Interviewer: The target is a Bradyrhizobium dinitrogenase iron-molybdenum cofactor biosynthesis domain-containing protein: MKIDSTTFGTITIDGKTYEHDVVVRLSGEIVKRKKKLSKKLHGTSHVLSEDEARFLFERGCDQVVIGSGQMGNVHLSPEAEAYFERKGCEVLLKPTPEAIQMFNRSRARRIGLFHVTC

The starting nanobody, numbered sequentially along its chain, is: QVQLQESGGGLVQAGGSLRLSCTTSGLISRIEILSWFRQAPGEEREFVGAIERTGSRTDYADSVKGRFTISRDNAKNTFYLQMNSLKTEDTAVYYCAALVQSPSNLLNFEIYWGQGTQVTVSS

Where does it sit?

Designer: All structures and outcomes here are a model's predictions, unverified by measurement. The binder's CDR2 covers target F8, T117 and C118, while CDR3 meets Q70, M71, P97 and Q101. CDR1's I33 bridges these patches, and framework F37 and F47 rest against target N73.

Interviewer: Does S35F with L107I improve on the start, our first reference?

Designer: No, predicted binding takes a step backward. Binder S35 only grazes target M71, and L107 lies against target Q101. Phenylalanine may crowd position 35, but the variant has no reliable pose to inspect.

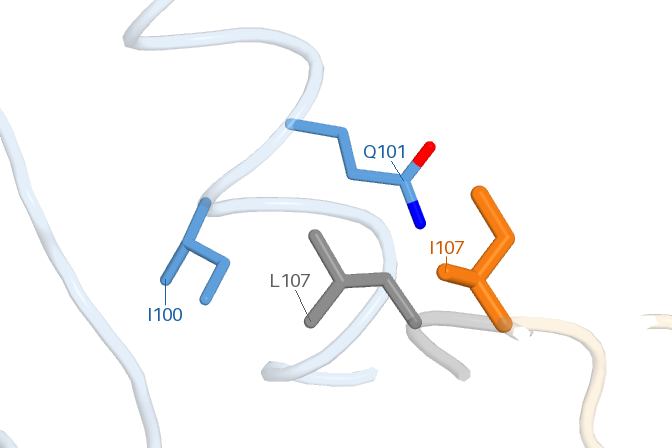
L107I is overlaid on the earlier pose near target I100 and Q101, with the old side chain gray, the new orange and the target blue. Dashes in these pictures mark polar contacts in a single prediction; a bond that most other predictions lack is treated as absent in the text.

Interviewer: Is I33V with R57A likely to harm binding?

Designer: Yes, likely harmful. Binder I33 touches target F8, Q70, M71 and C118, and R57 also meets F8. Shortening both plausibly sacrifices packing, though the new contacts are uncertain.

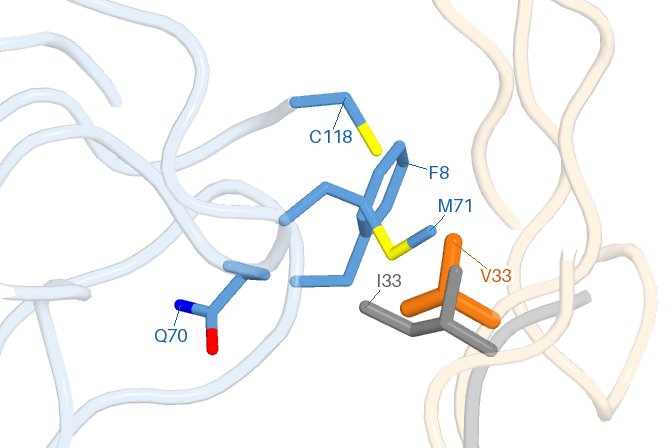
I33V is shown with target F8, Q70, M71 and C118.

Interviewer: True or false: R57Y with N105Q binds about as well as the reference?

Designer: False; it is predicted to bind worse, with no dependable pose. Binder N105 has no stable contact, so I suspect the change beside target F8, where a rigid ring replaces flexible, positive arginine.

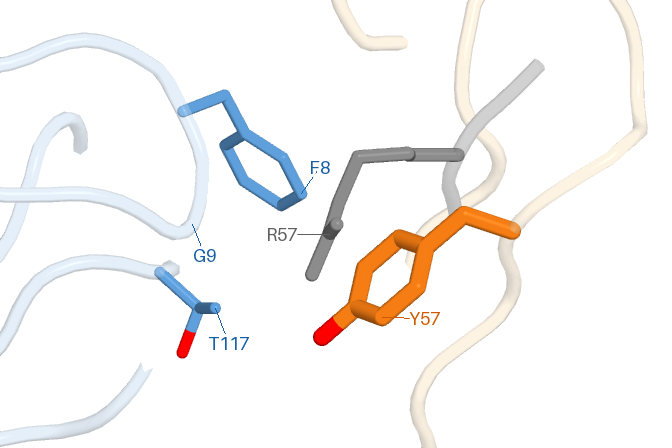
R57Y is shown with target F8, G9 and T117.

Interviewer: How does L99R with L107Y look?

Designer: Very promising: predicted binding improves greatly, making this the reference. In CDR3, R99 keeps leucine's contact with target M71 and adds hydrogen bonds to Q70, including its backbone. Y107's broader ring reaches target P97 as well as Q101, and binder F109 gains target P95. Either mutation could be responsible.

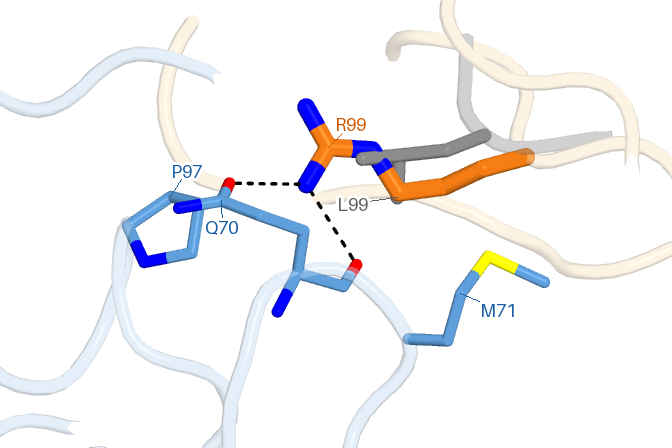
L99R is shown with target Q70, M71 and P97.

Interviewer: Is I51G with R99L an improvement?

Designer: No, a large predicted step backward, without a settled pose. Leucine's side chain cannot hydrogen-bond to target Q70. Binder I51 hardly meets target F8, but glycine there might loosen CDR2.

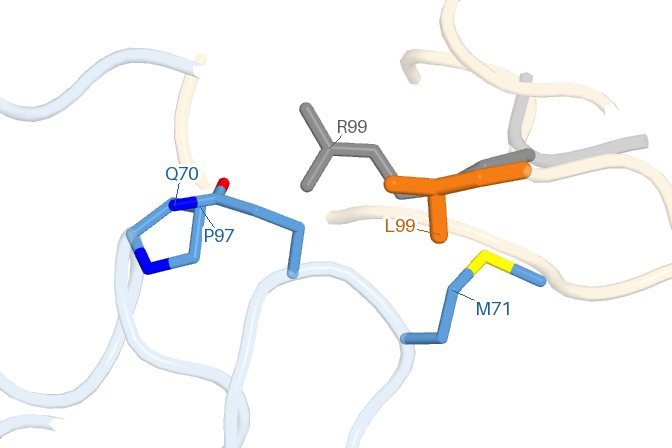
R99L is shown with target Q70, M71 and P97.

Interviewer: Are T58K, R99F, Y107T and F109V together likely to hurt?

Designer: Yes, likely very harmful. Binder T58 is peripheral, but the other mutations replace CDR3's contacts with target Q70, M71, P95, P97 and Q101. No clear pose emerges, and the blame cannot be divided.

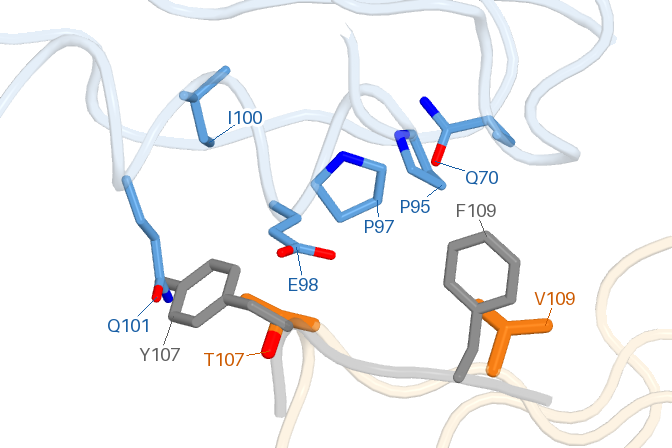
Y107T and F109V are shown with target P95, P97 and Q101.

Interviewer: Suppose I claim that A50P, E52Q, T58Y and D59Y together leave binding unchanged.

Designer: False; modelled binding is far worse, and placement uncertain. Binder A50, E52 and D59 all touch target F8, and D59 hydrogen-bonds to target C118's backbone. Proline and bulky rings may disrupt that fit.

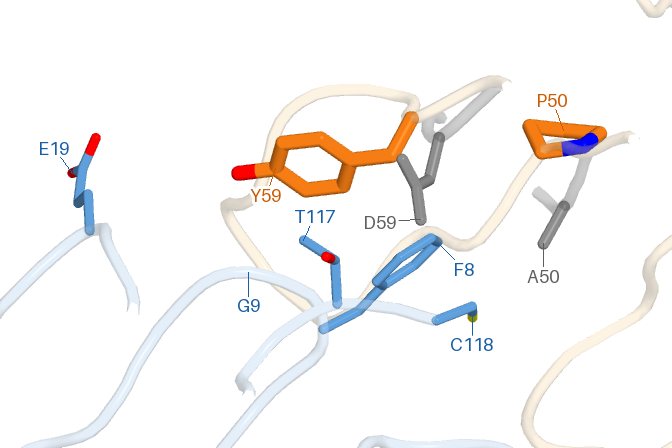
D59Y and A50P are overlaid on the earlier pose near target F8, T117 and C118.

Interviewer: How about R57K with F109I?

Designer: Promising: computed binding improves, and both carry forward. Lysine preserves arginine's packing and hydrogen bond at target F8. I109 keeps target P95 and P97 and adds a backbone hydrogen bond to E98, which may help. Binder S35 gains target M71, while Y107 loses target P97.

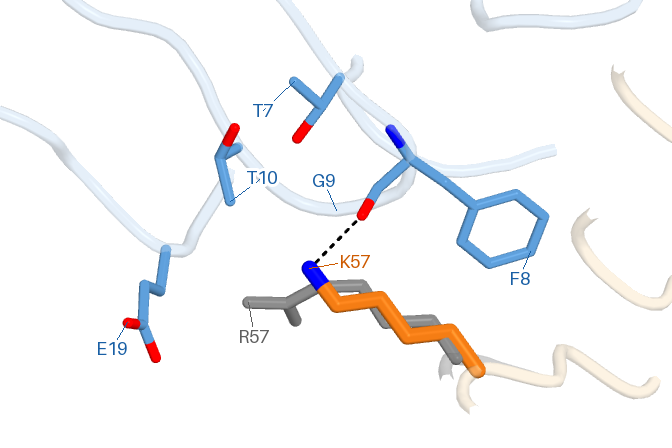
R57K is shown with target F8, T10 and E19.

Interviewer: Does E52Q with T58A beat that reference?

Designer: Yes, a predicted improvement, so it takes over. Binder 52 still rests on target F8, 58 still skims it, and Y107 regains target P97. Removing a charge beside an aromatic ring may help, but the contacts explain little.

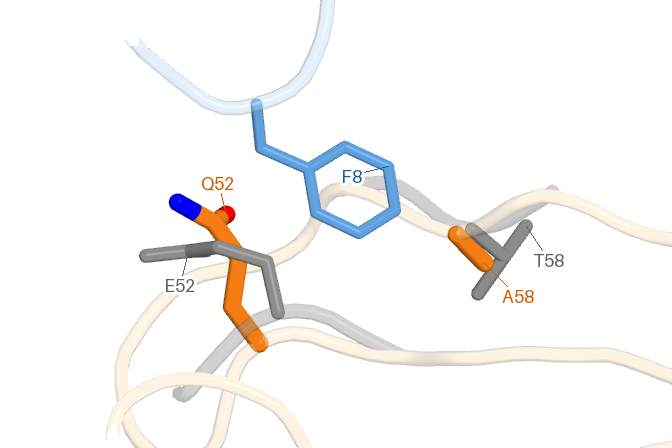
E52Q and T58A are shown with target F8.

Interviewer: Would I109Y with I111K be harmful?

Designer: Yes, likely severely. Binder I109 lies on target P95 and P97, and I111 on target M71. These nonpolar surfaces may suit a larger ring and a charge poorly, though the variant's pose is unresolved.

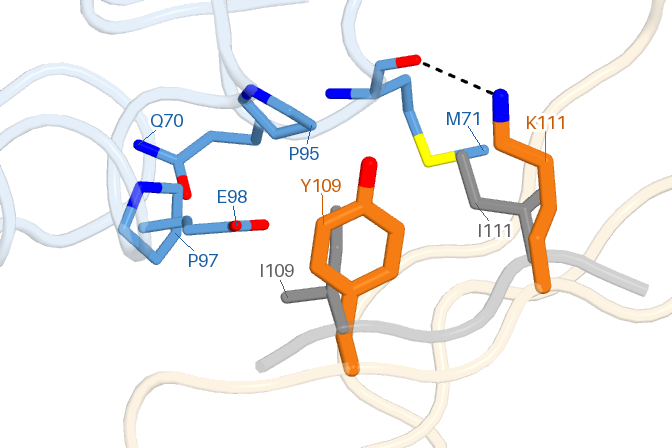
I109Y and I111K are shown with target M71, P95 and P97.

Interviewer: True or false: D59P with Y107L matches the reference?

Designer: False; expected binding is far worse. Proline loses aspartate's contacts with target F8, T117 and C118. Leucine keeps target Q101, adding a backbone hydrogen bond, but loses P97 and I100. Either set of losses could matter.

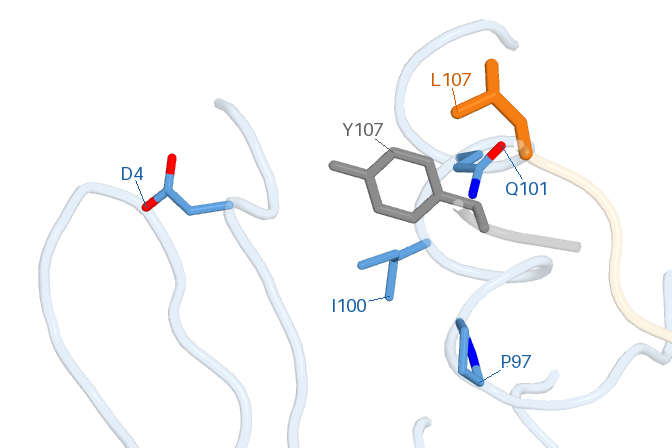
Y107L is shown with target P97, I100 and Q101.

Interviewer: How does the trial of A50T with D59G look?

Designer: Very poor; predicted binding deteriorates sharply, leaving no trustworthy pose. Glycine lacks the side chain that reaches target T117 and C118, and threonine may crowd alanine's spot against target F8.

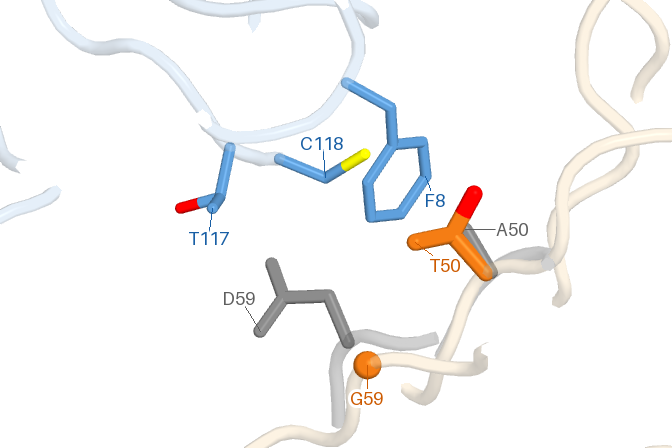
D59G and A50T are overlaid on the earlier pose near target F8, T117 and C118.

Interviewer: Is I51R with Q52S an improvement?

Designer: No, a large step backward in the model. Binder 51 stays marginal, while the shorter serine scarcely reaches target F8. Hydrogen bonds from binder D59 to target C118 and binder I109 to target E98 also disappear, suggesting a wider disturbance.

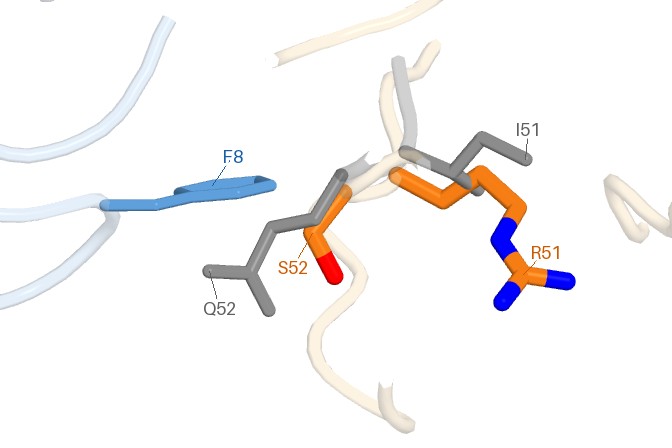
Q52S and I51R are shown with target F8.

Interviewer: Are A58T, R99M, L106P and N108R likely to be harmful?

Designer: No, likely beneficial, and this becomes the reference. Methionine keeps target M71 but gives up the Q70 hydrogen bonds, so those appear dispensable. Binder I33 gains target C118, and I109 gains target M71 while losing its E98 bond. Binder 58, 106 and 108 make little or no contact before or after, though proline might stiffen CDR3. No single mutation can take the credit.

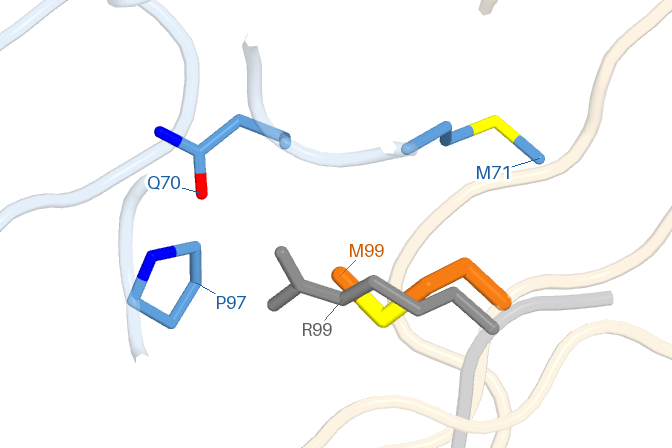
R99M is shown with target Q70, M71 and P97.

Interviewer: True or false: Q52Y with I109L binds about equally well?

Designer: False; it is predicted to bind far worse, in a different pose. Binder 52 leaves target F8 and merely brushes P78. Binder 109 exchanges target M71, P95 and P97 for a backbone hydrogen bond to E81. Perhaps the new shapes fit the original site badly.

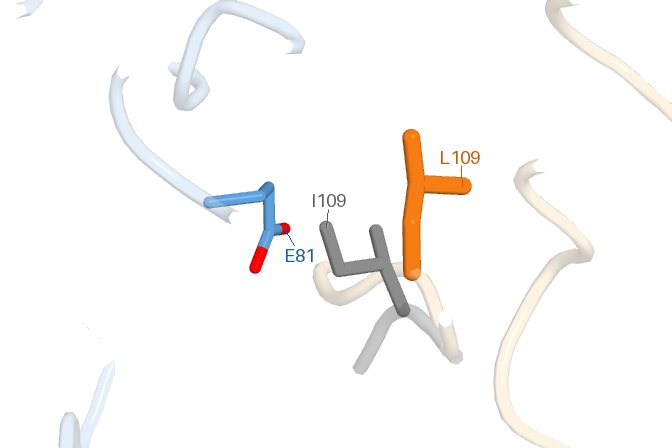
I109L is shown near target E81, with the old binder overlaid on the new pose.

Interviewer: How does M99L with I109F look?

Designer: Poor; modelled binding declines. Leucine keeps target M71 and adds Q70, but phenylalanine retains only P97, losing M71 and P95. Binder Y107 also loses target P97. The thinner packing may explain it.

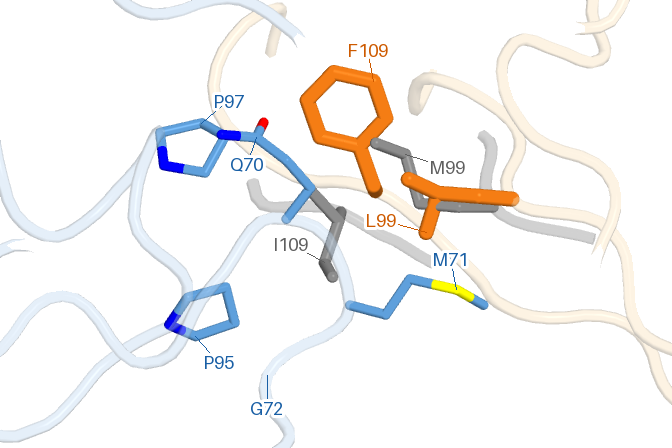
I109F and M99L are shown with target Q70, M71, P95 and P97.

Interviewer: Do A50I, Q52F, T58F and Y107H improve on the reference?

Designer: No, predicted binding falls steeply, with no convincing pose. Larger CDR2 side chains may crowd target F8, and histidine may not reproduce tyrosine's fit against target P97 and Q101.

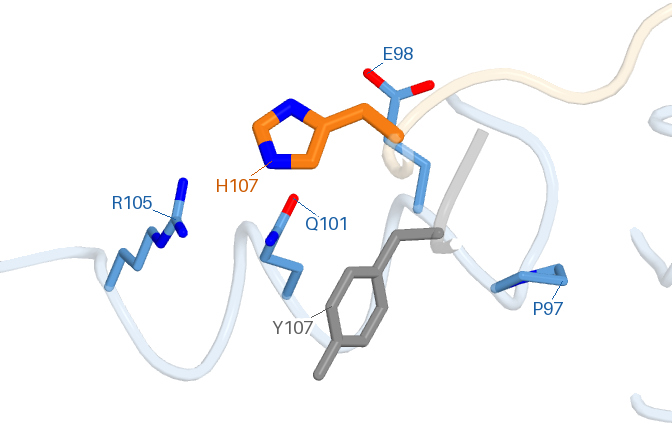
Y107H is overlaid on the earlier pose near target P97, E98 and Q101.

Interviewer: Which design comes out best?

Designer: The one carrying E52Q, R57K, L99M, L106P, L107Y, N108R and F109I, predicted to bind far better than the start: QVQLQESGGGLVQAGGSLRLSCTTSGLISRIEILSWFRQAPGEEREFVGAIQRTGSKTDYADSVKGRFTISRDNAKNTFYLQMNSLKTEDTAVYYCAAMVQSPSNPYRIEIYWGQGTQVTVSS

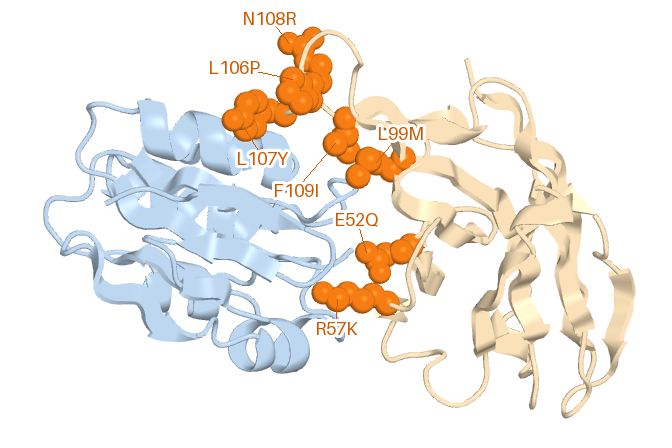
The final complex shows the target in pale blue and the binder in pale orange, with mutated side chains as orange spheres.

Interviewer: So what does this target want?

Designer: Around target F8, T117 and C118, the predictions favor a binder with small A50, neutral Q52, and K57 and D59 hydrogen-bonding to the target's backbone. Binder I33, F37 and F47 supply nonpolar packing, and D62 forms a salt bridge with target K39.

In CDR3, they favor hydrophobic M99, I109 and I111 around target M71, with I109 also covering target P95 and P97. Arginine serves at 99 too. Aromatic Y107 lies on target P97 and Q101, its backbone hydrogen-bonded to that of target E98.

They disfavor designs that replace binder D59, enlarge A50, shrink Y107, put rings at 52 or 109, or charge 111. Since every trial combines mutations, each preference remains an inference.